Q: What chemical problem does this site pose for a binder?

A: The target, a DUF2884 family protein from Dyella, offers a mostly helical surface where nonpolar side chains lie beside glutamines and aspartates. A binder has to cover the greasy part closely while accommodating the polar and negatively charged groups around it. All structures and outcomes here are computed predictions, not measurements.

Q: The target sequence is: MNHARTITLLALCALISACNSPDTNLANGGITLKDNIVTLHADGAPDAQIDADGTLLVDGKAVSVTTPQHGLLMLYVQQVMDVHQTGLAMGKVGAGMGMKSIKDSIDGKSKAEKNKDVESGGEQLKALGKKMCQDQADIKDVQDQLATQLPAFKPYAKIVTKSRADCEKD

The starting design, a 71-residue minibinder, is: SENVEEAKQYLEKIAEKYEGNDEAVLTAAKIKKLVVSGAPAEDIEKEIRELSKYVKEEDIKELRRLVKKLN

Folding the sequences together gives this model.
């Protein structure tokens, strides 16, 4: 792959908040979402993958799970996708605020009119930020249940740390 | 916590009984997550109504009985 292409993709992700990134990174890079496949990265452990059908691979090898554990794995993927969708929504609001600010300056809007537009976008981002925190807490709830009953999952049970209580402190 | 564990175990039995129905298995996992995390009864009932689309009425009645004991 070309180094110039890689740099361009990283710059676009930084500007648009991963709206069109080929990979979506969550939990400080502990979770990667690509093509509806979740990859889990934990220090000292091989990568794990979960697909939307609830199949768990550790180091590329399928892990046998019970039917209830299969359900939790499907739910894990669904919740990672929810975080991804919330992040896309945040990126759209942020990009719209920037474009709106440029348009307001071109149109000669007053300072009060420009501040109102910024405040509206800011309130949308606050609501989406709270939803993002709750979505991560949902993943943590499932992560903790999987760690309790599925030994193969334990190395990945420290990836998401945000609890629901942490979200309510805001 | 004894009531939470009882409801959790019943939901695991539901998942086993309805294996092969991914909607039932997934919805049972959603309800189990809500029960373990102490979610409001209204949120749990919403997911029980979803589960009722895939699961026999007698199994739903028993689930509602167990969930009632959480309050």
């Amino acid at each position: 792959m070309n180094h110039a292409r890689t740099i361009t993709l990283l710059a676009l992700c930084a500007l648009i908040s991963a709206c069109n990134s080929p990979d979506t990174n969550l939990a400080n890079g502990g979770i990667t979402l690509k093509d509806n496949i979740v990859t889990l990265h934990a220090d000292g452990a091989p990568d794990a993958q979960i697909d939307a059908d609830g199949t768990l691979l550790v180091d590329g090898k399928a892990v046998s799970v019970t039917t209830p554990q299969h359900g939790l794995l499907m739910l894990y993927v669904q919740q990672v996708m929810d975080v991804h969708q919330t992040g896309l929504a945040m990126g759209k609001v942020g990009a719209g605020m920037g474009m709106k600010s440029i348009k307001d300056s071109i149109d000669g809007k007053s300072k009060a009119e420009k501040n109102k537009d910024v405040e509206s976008g800011g309130e949308q981002l606050k609501a989406l930020g709270k939803k993002m925190c709750q979505d991560q807490a949902d993943i943590k709830d499932v992560q903790d249940q999987l760690a309790t009953q599925l030994p193969a999952f334990k190395p990945y049970a420290k990836i998401v740390t945000k609890s629901r209580a942490d979200c309510e402190k805001d | 916590s004894e009531n939470v564990e009882e409801a959790k175990q019943y939901l695991e039995k539901i998942a086993e009984k309805y294996e092969g129905n991914d909607e039932a298995v997934l919805t049972a996992a959603k309800i189990k997550k809500l029960v373990v995390s102490g979610a409001p009864a209204e949120d749990i009932e919403k997911e029980i109504r979803e589960l009722s689309k895939y699961v026999k009425e007698e199994d739903i009645k028993e689930l509602r009985r167990l969930v009632k004991k959480l309050n």

How do they meet?

A: The binder's second helix lies across target G71, L72, M74 and L75 and reaches the acidic pair D138 and D141. Its first helix rests on target P68, and the connecting loop meets T67.

Q: The first mutant is K33R, in helix 2. The binder's lysine lies against target L75, D141 and V142 and forms a salt bridge with D138. What does arginine do?

A: This mutant is expected to be a much weaker binder, so the starting design remains the running best. No reliable pose emerges. Arginine keeps the positive charge, and the lysine's contacts do not explain the loss.

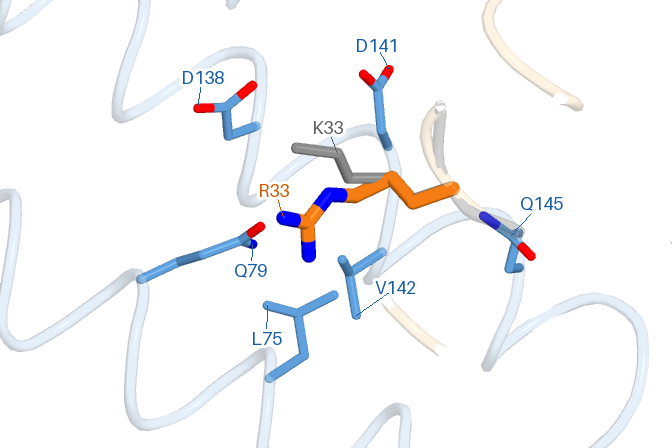
K33R overlaid on the earlier pose near L75, D138, D141 and V142, with the old side chain gray, the new one orange and target residues blue. The close-ups each come from a single predicted structure, whose polar contacts are dashed; the text counts only contacts that most of the models share.

Q: What about D22N? This helix 2 aspartate touches target M74 and sits near target D53.

A: The modelled interface improves, and D22N becomes the running best. Asparagine keeps the M74 contact with nearly the same shape but no charge. The likely benefit is relief of the repulsion between the two aspartates.

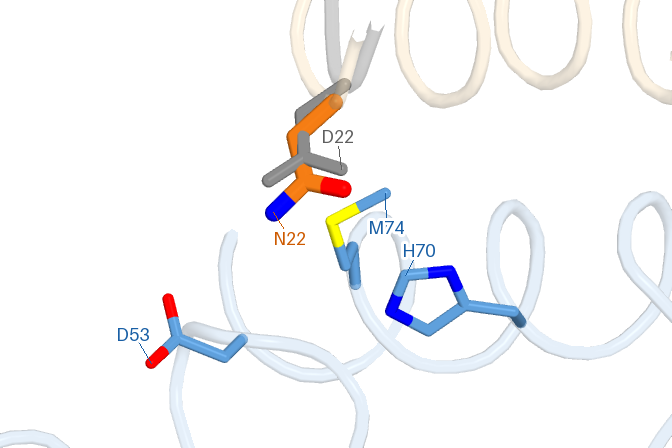
D22N with target D53, H70 and M74.

Q: With N22 in place, what does A29G do? The alanine, in helix 2, rests on target G71 and L72.

A: It is predicted to be very harmful, and the binder has no dependable placement. Target G71 lacks a side chain, so the alanine's methyl probably fills the space above it. Glycine would leave that space empty and also make the helix more flexible.

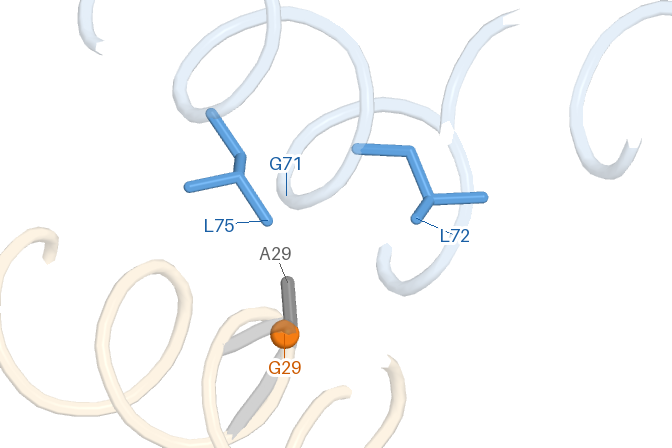
A29G superimposed on the earlier pose, beside target G71, L72 and L75.

Q: In helix 1, binder A15 touches target T67 and P68. How does A15Y fare?

A: The modelled interface deteriorates sharply. Tyrosine still touches both residues, but binder E16 loses P68, and binder A29 and K32 lose L72. The large ring seems to prop the proteins apart, at the expense of packing elsewhere.

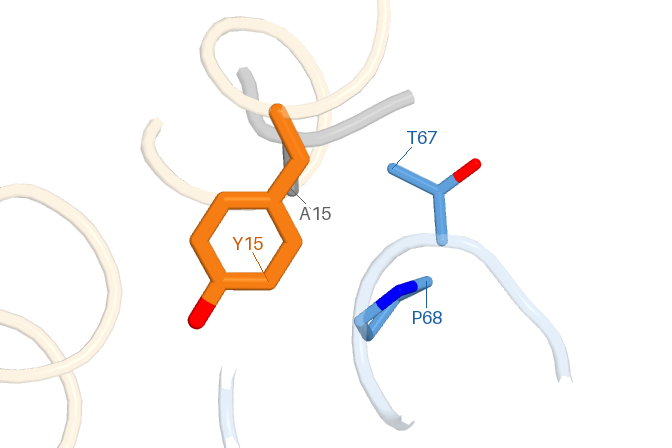
A15Y with target T67 and P68.

Q: N22L puts leucine where the binder's asparagine meets target M74. What follows?

A: A far weaker binder is expected, with no trustworthy pose. Leucine might seem a natural partner for methionine, but target D53 is also close. This position may need a compact polar group that can stay hydrated beside the aspartate without repelling it.

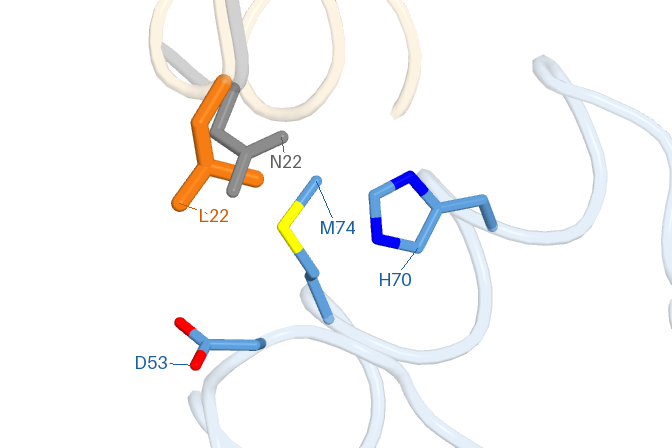
N22L placed on the earlier pose, near target D53, H70 and M74.

Q: Binder K30, in helix 2, lies along target L75 and hydrogen-bonds to Q78. What is the prediction for K30E?

A: The mutation is expected to hurt badly, leaving the binding geometry uncertain. Glutamate is shorter and cannot donate a hydrogen bond as lysine does, so it plausibly fails to reproduce the link to Q78. It also brings negative charge toward an acidic site.

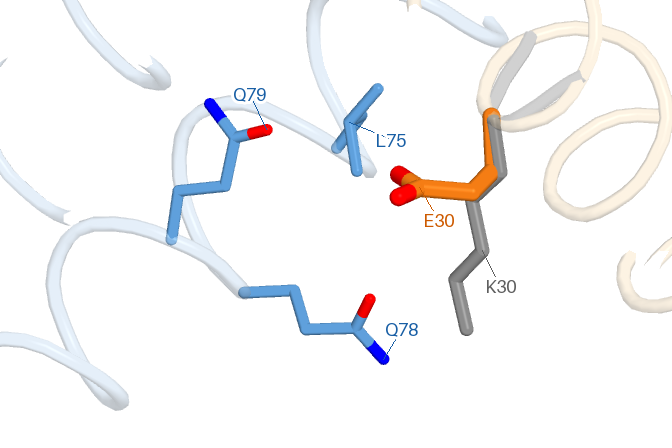
K30E overlaid on the earlier pose, with target L75, Q78 and Q79.

Q: How about A29L, at the binder alanine that covers target G71 and L72?

A: That is predicted to be strongly harmful, and no convincing complex forms. Alanine already reaches the target helix, so leucine probably has too little room. Extra nonpolar surface is useful only where there is space to bury it.

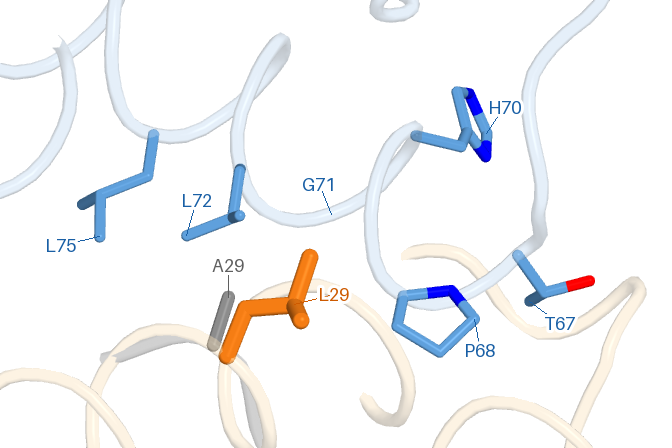
A29L on the earlier pose, among target residues including G71, L72 and L75.

Q: E19 sits in the binder's loop, touching target T67 and hydrogen-bonding to it. What happens with E19V?

A: The modelled interface deteriorates greatly, with no well-defined pose. Valine's side chain cannot hydrogen-bond, and its branching near the backbone may alter the loop's shape. Either could account for the result.

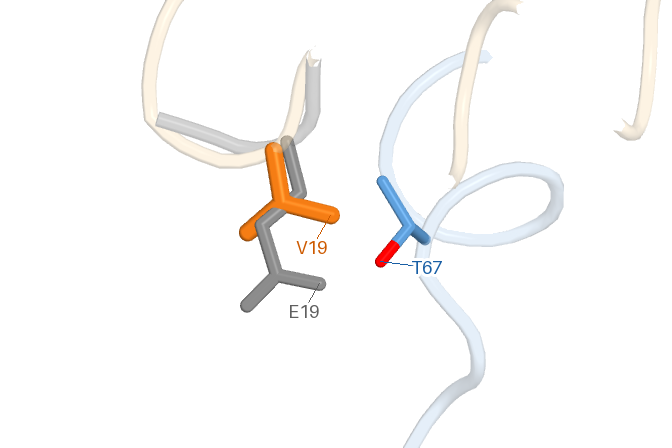
E19V superimposed on the earlier pose, next to target T67.

Q: Binder V25, in helix 2, nestles against target T67 and M74. What does V25T do?

A: It is expected to make a much weaker binder, whose position on the target is unresolved. Threonine has almost valine's shape, with a hydroxyl replacing a methyl. That suggests the nonpolar surface matters, since burying a hydroxyl without a partner is costly.

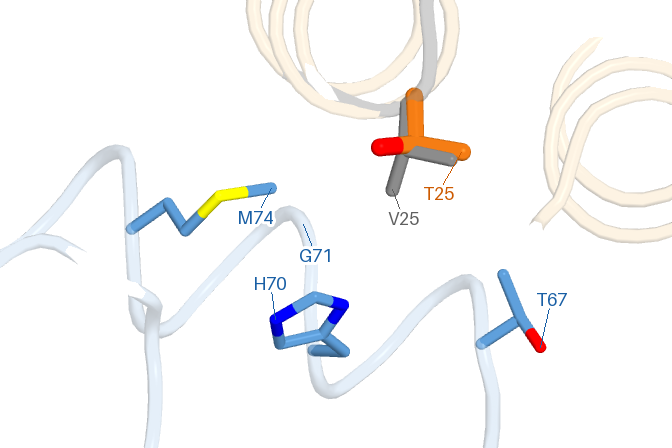
V25T placed on the earlier pose, with target T67, H70, G71 and M74.

Q: And A29V, replacing the binder's methyl against target G71 and L72 with a small branched group?

A: This is expected to hurt severely. Valine keeps G71 but loses L72, and binder E12, A15 and E16 all come away from target P68. Binder K33 gains a salt bridge with target D141, which does not make up the loss. The added bulk appears to tilt the binder. With glycine and leucine also faring poorly, position 29 seems sized for alanine.

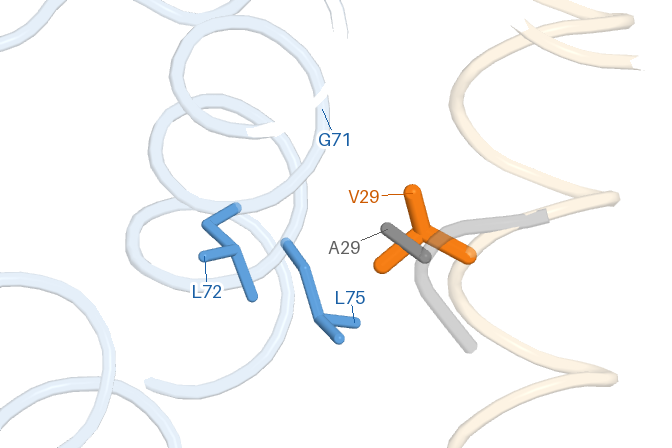
A29V with target G71, L72 and L75.

Q: Now K33R is made on the running best, which carries D22N. Here the lysine touches target L75, D141 and V142, hydrogen-bonds to Q79 and forms a salt bridge with D138. How does it do?

A: This mutant is expected to be a stronger binder, and D22N/K33R becomes the running best. Arginine keeps all those interactions and also packs against D138, perhaps because its broad, flat guanidinium group covers more of the acidic patch.

The same mutation was predicted to be very harmful in the starting design, which differs only at position 22. Possibly removing the repulsion there lets helix 2 settle so that arginine fits, though the contacts do not establish this.

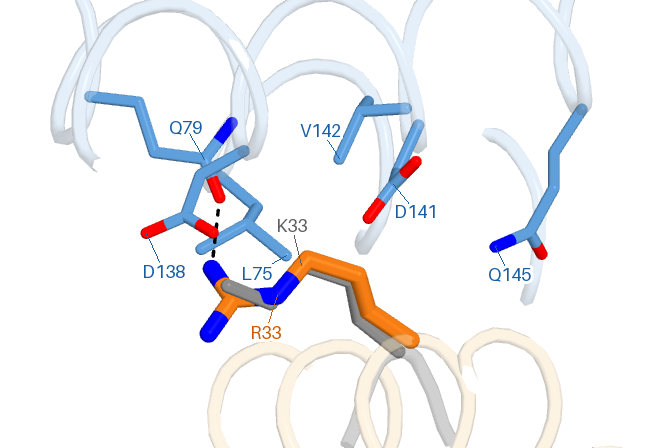
K33R with target L75, Q79, D138, D141, V142 and Q145.

Q: With N22 and R33 carried forward, what does V25A do? The binder's valine still contacts target T67 and M74.

A: The modelled interface deteriorates heavily, and no credible pose is found. Alanine is nonpolar but probably too short to fill the space. Taken with threonine, it suggests that both valine's volume and its greasiness are needed.

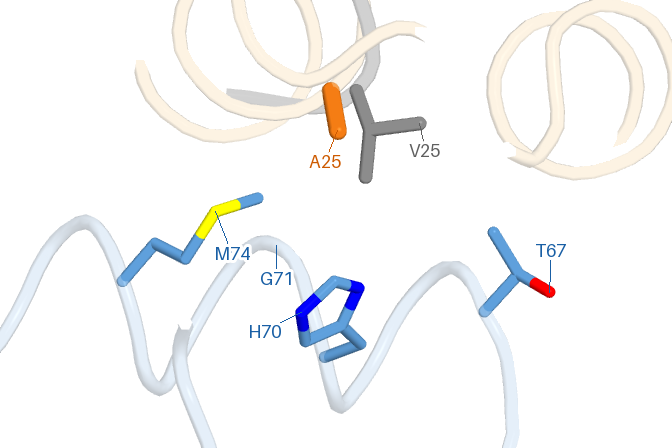
V25A overlaid on the earlier pose, near target T67, H70, G71 and M74.

Q: Binder L26, in helix 2, sits against target M74 and L75. What comes of L26M?

A: It is predicted to be highly harmful, leaving no reliable docking arrangement. Methionine is also hydrophobic, but it is unbranched and more flexible. Leucine's forked end may fit these two side chains more snugly, although the contacts alone do not explain so large a change.

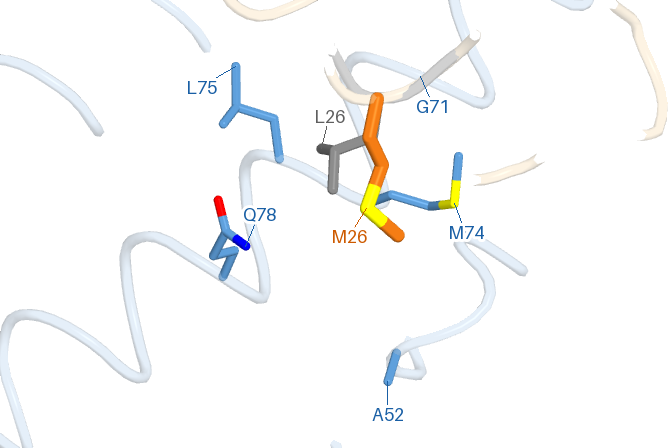
L26M on the earlier pose, with target residues including M74, L75 and Q78.

Q: K30R swaps the binder lysine that lies on target L75 and bonds to Q78 for another positive residue. What is the result?

A: A much weaker binder is expected, and its pose is uncertain. Positive charge alone is apparently not enough here. Arginine's longer, wider end may be unable to meet Q78 while its stem stays against L75.

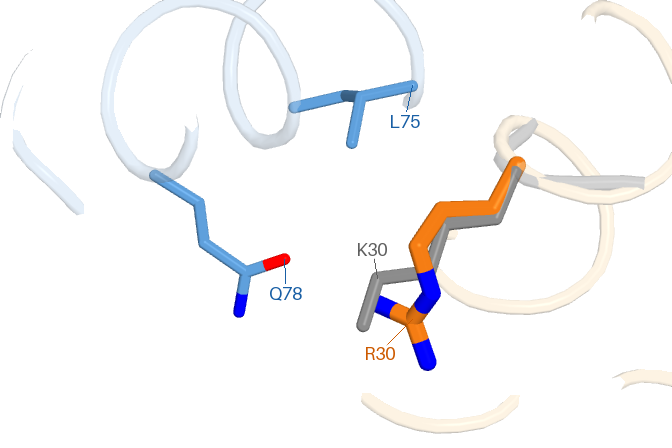
K30R superimposed on the earlier pose, beside target L75 and Q78.

Q: In helix 1, binder E16 leans on target P68. What about E16F?

A: The mutation is expected to hurt greatly, and the model cannot place the binder with any assurance. Aromatic rings often stack well on proline, but this one may be too bulky or poorly angled to do so.

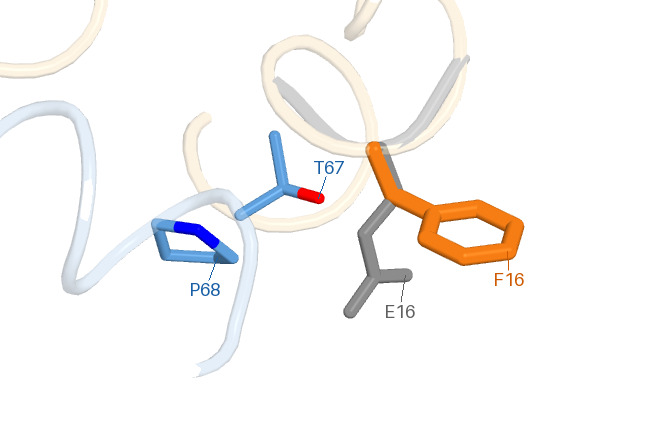
E16F placed on the earlier pose, near target T67 and P68.

Q: And E16D, which shortens that same binder glutamate against target P68?

A: Again the modelled interface deteriorates steeply, without a dependable pose. Aspartate keeps the charge but has less hydrocarbon to lay on the proline, and it is less favorable in helices. Both replacements are consistent with a need for glutamate's slim, flexible stem.

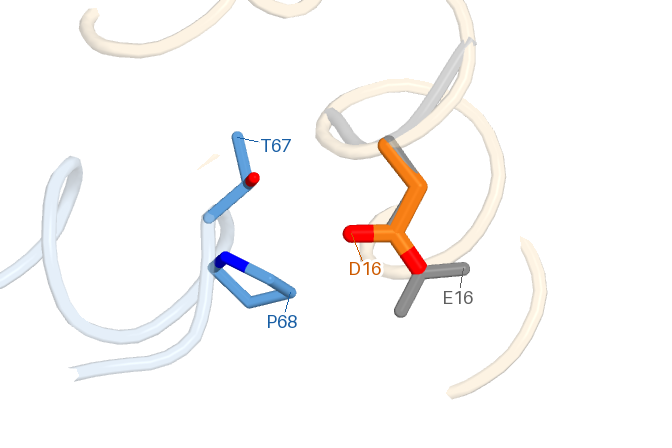
E16D overlaid on the earlier pose, with target T67 and P68.

Q: K30A trims the binder lysine that contacts target L75 and hydrogen-bonds to Q78. What is predicted?

A: It is predicted to be very harmful, with no clear binding mode. Alanine cannot form the side-chain hydrogen bond and offers little to L75. Since glutamate and arginine also fare poorly, lysine's particular combination of reach and a small donor tip seems to matter.

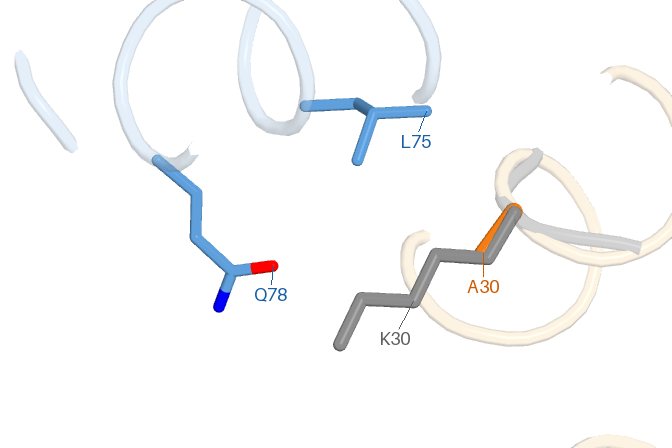
K30A on the earlier pose, next to target L75 and Q78.

Q: Which design is best overall?

A: It is D22N/K33R, which is expected to be a much stronger binder than the starting design and has a confidently modelled interface.

Its sequence is: SENVEEAKQYLEKIAEKYEGNNEAVLTAAKIKRLVVSGAPAEDIEKEIRELSKYVKEEDIKELRRLVKKLN

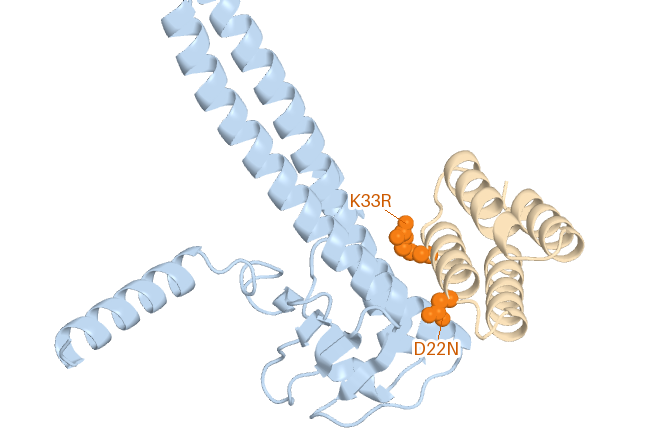
The whole final complex, with the target pale blue, the binder pale orange and the mutated side chains N22 and R33 as orange spheres.

Q: What does this target want from a binder?

A: The predictions favor a closely fitted nonpolar core on helix 2: valine at 25 against target T67 and M74, leucine at 26 against M74 and L75, and alanine at 29 over G71, L72 and L75. Binder K32 also covers L72.

Around that core, they favor neutral, polar asparagine at 22 near target D53, and lysine at 30 to reach Q78. Arginine at 33 engages target Q79 and D138, but is favored only with N22 present. At the other edge, binder E12, small A15 and slender E16 rest on target P68, while E19 touches T67, though without its earlier hydrogen bond.

They argue against negative charge at 22 or 30, leucine at 22, valine at 19, bulky rings at 15 or 16, and anything larger or smaller than alanine at 29. Even conservative swaps at 16, 25, 26 and 30 are disfavored, so matching a side chain's general chemistry appears insufficient unless its shape also fits.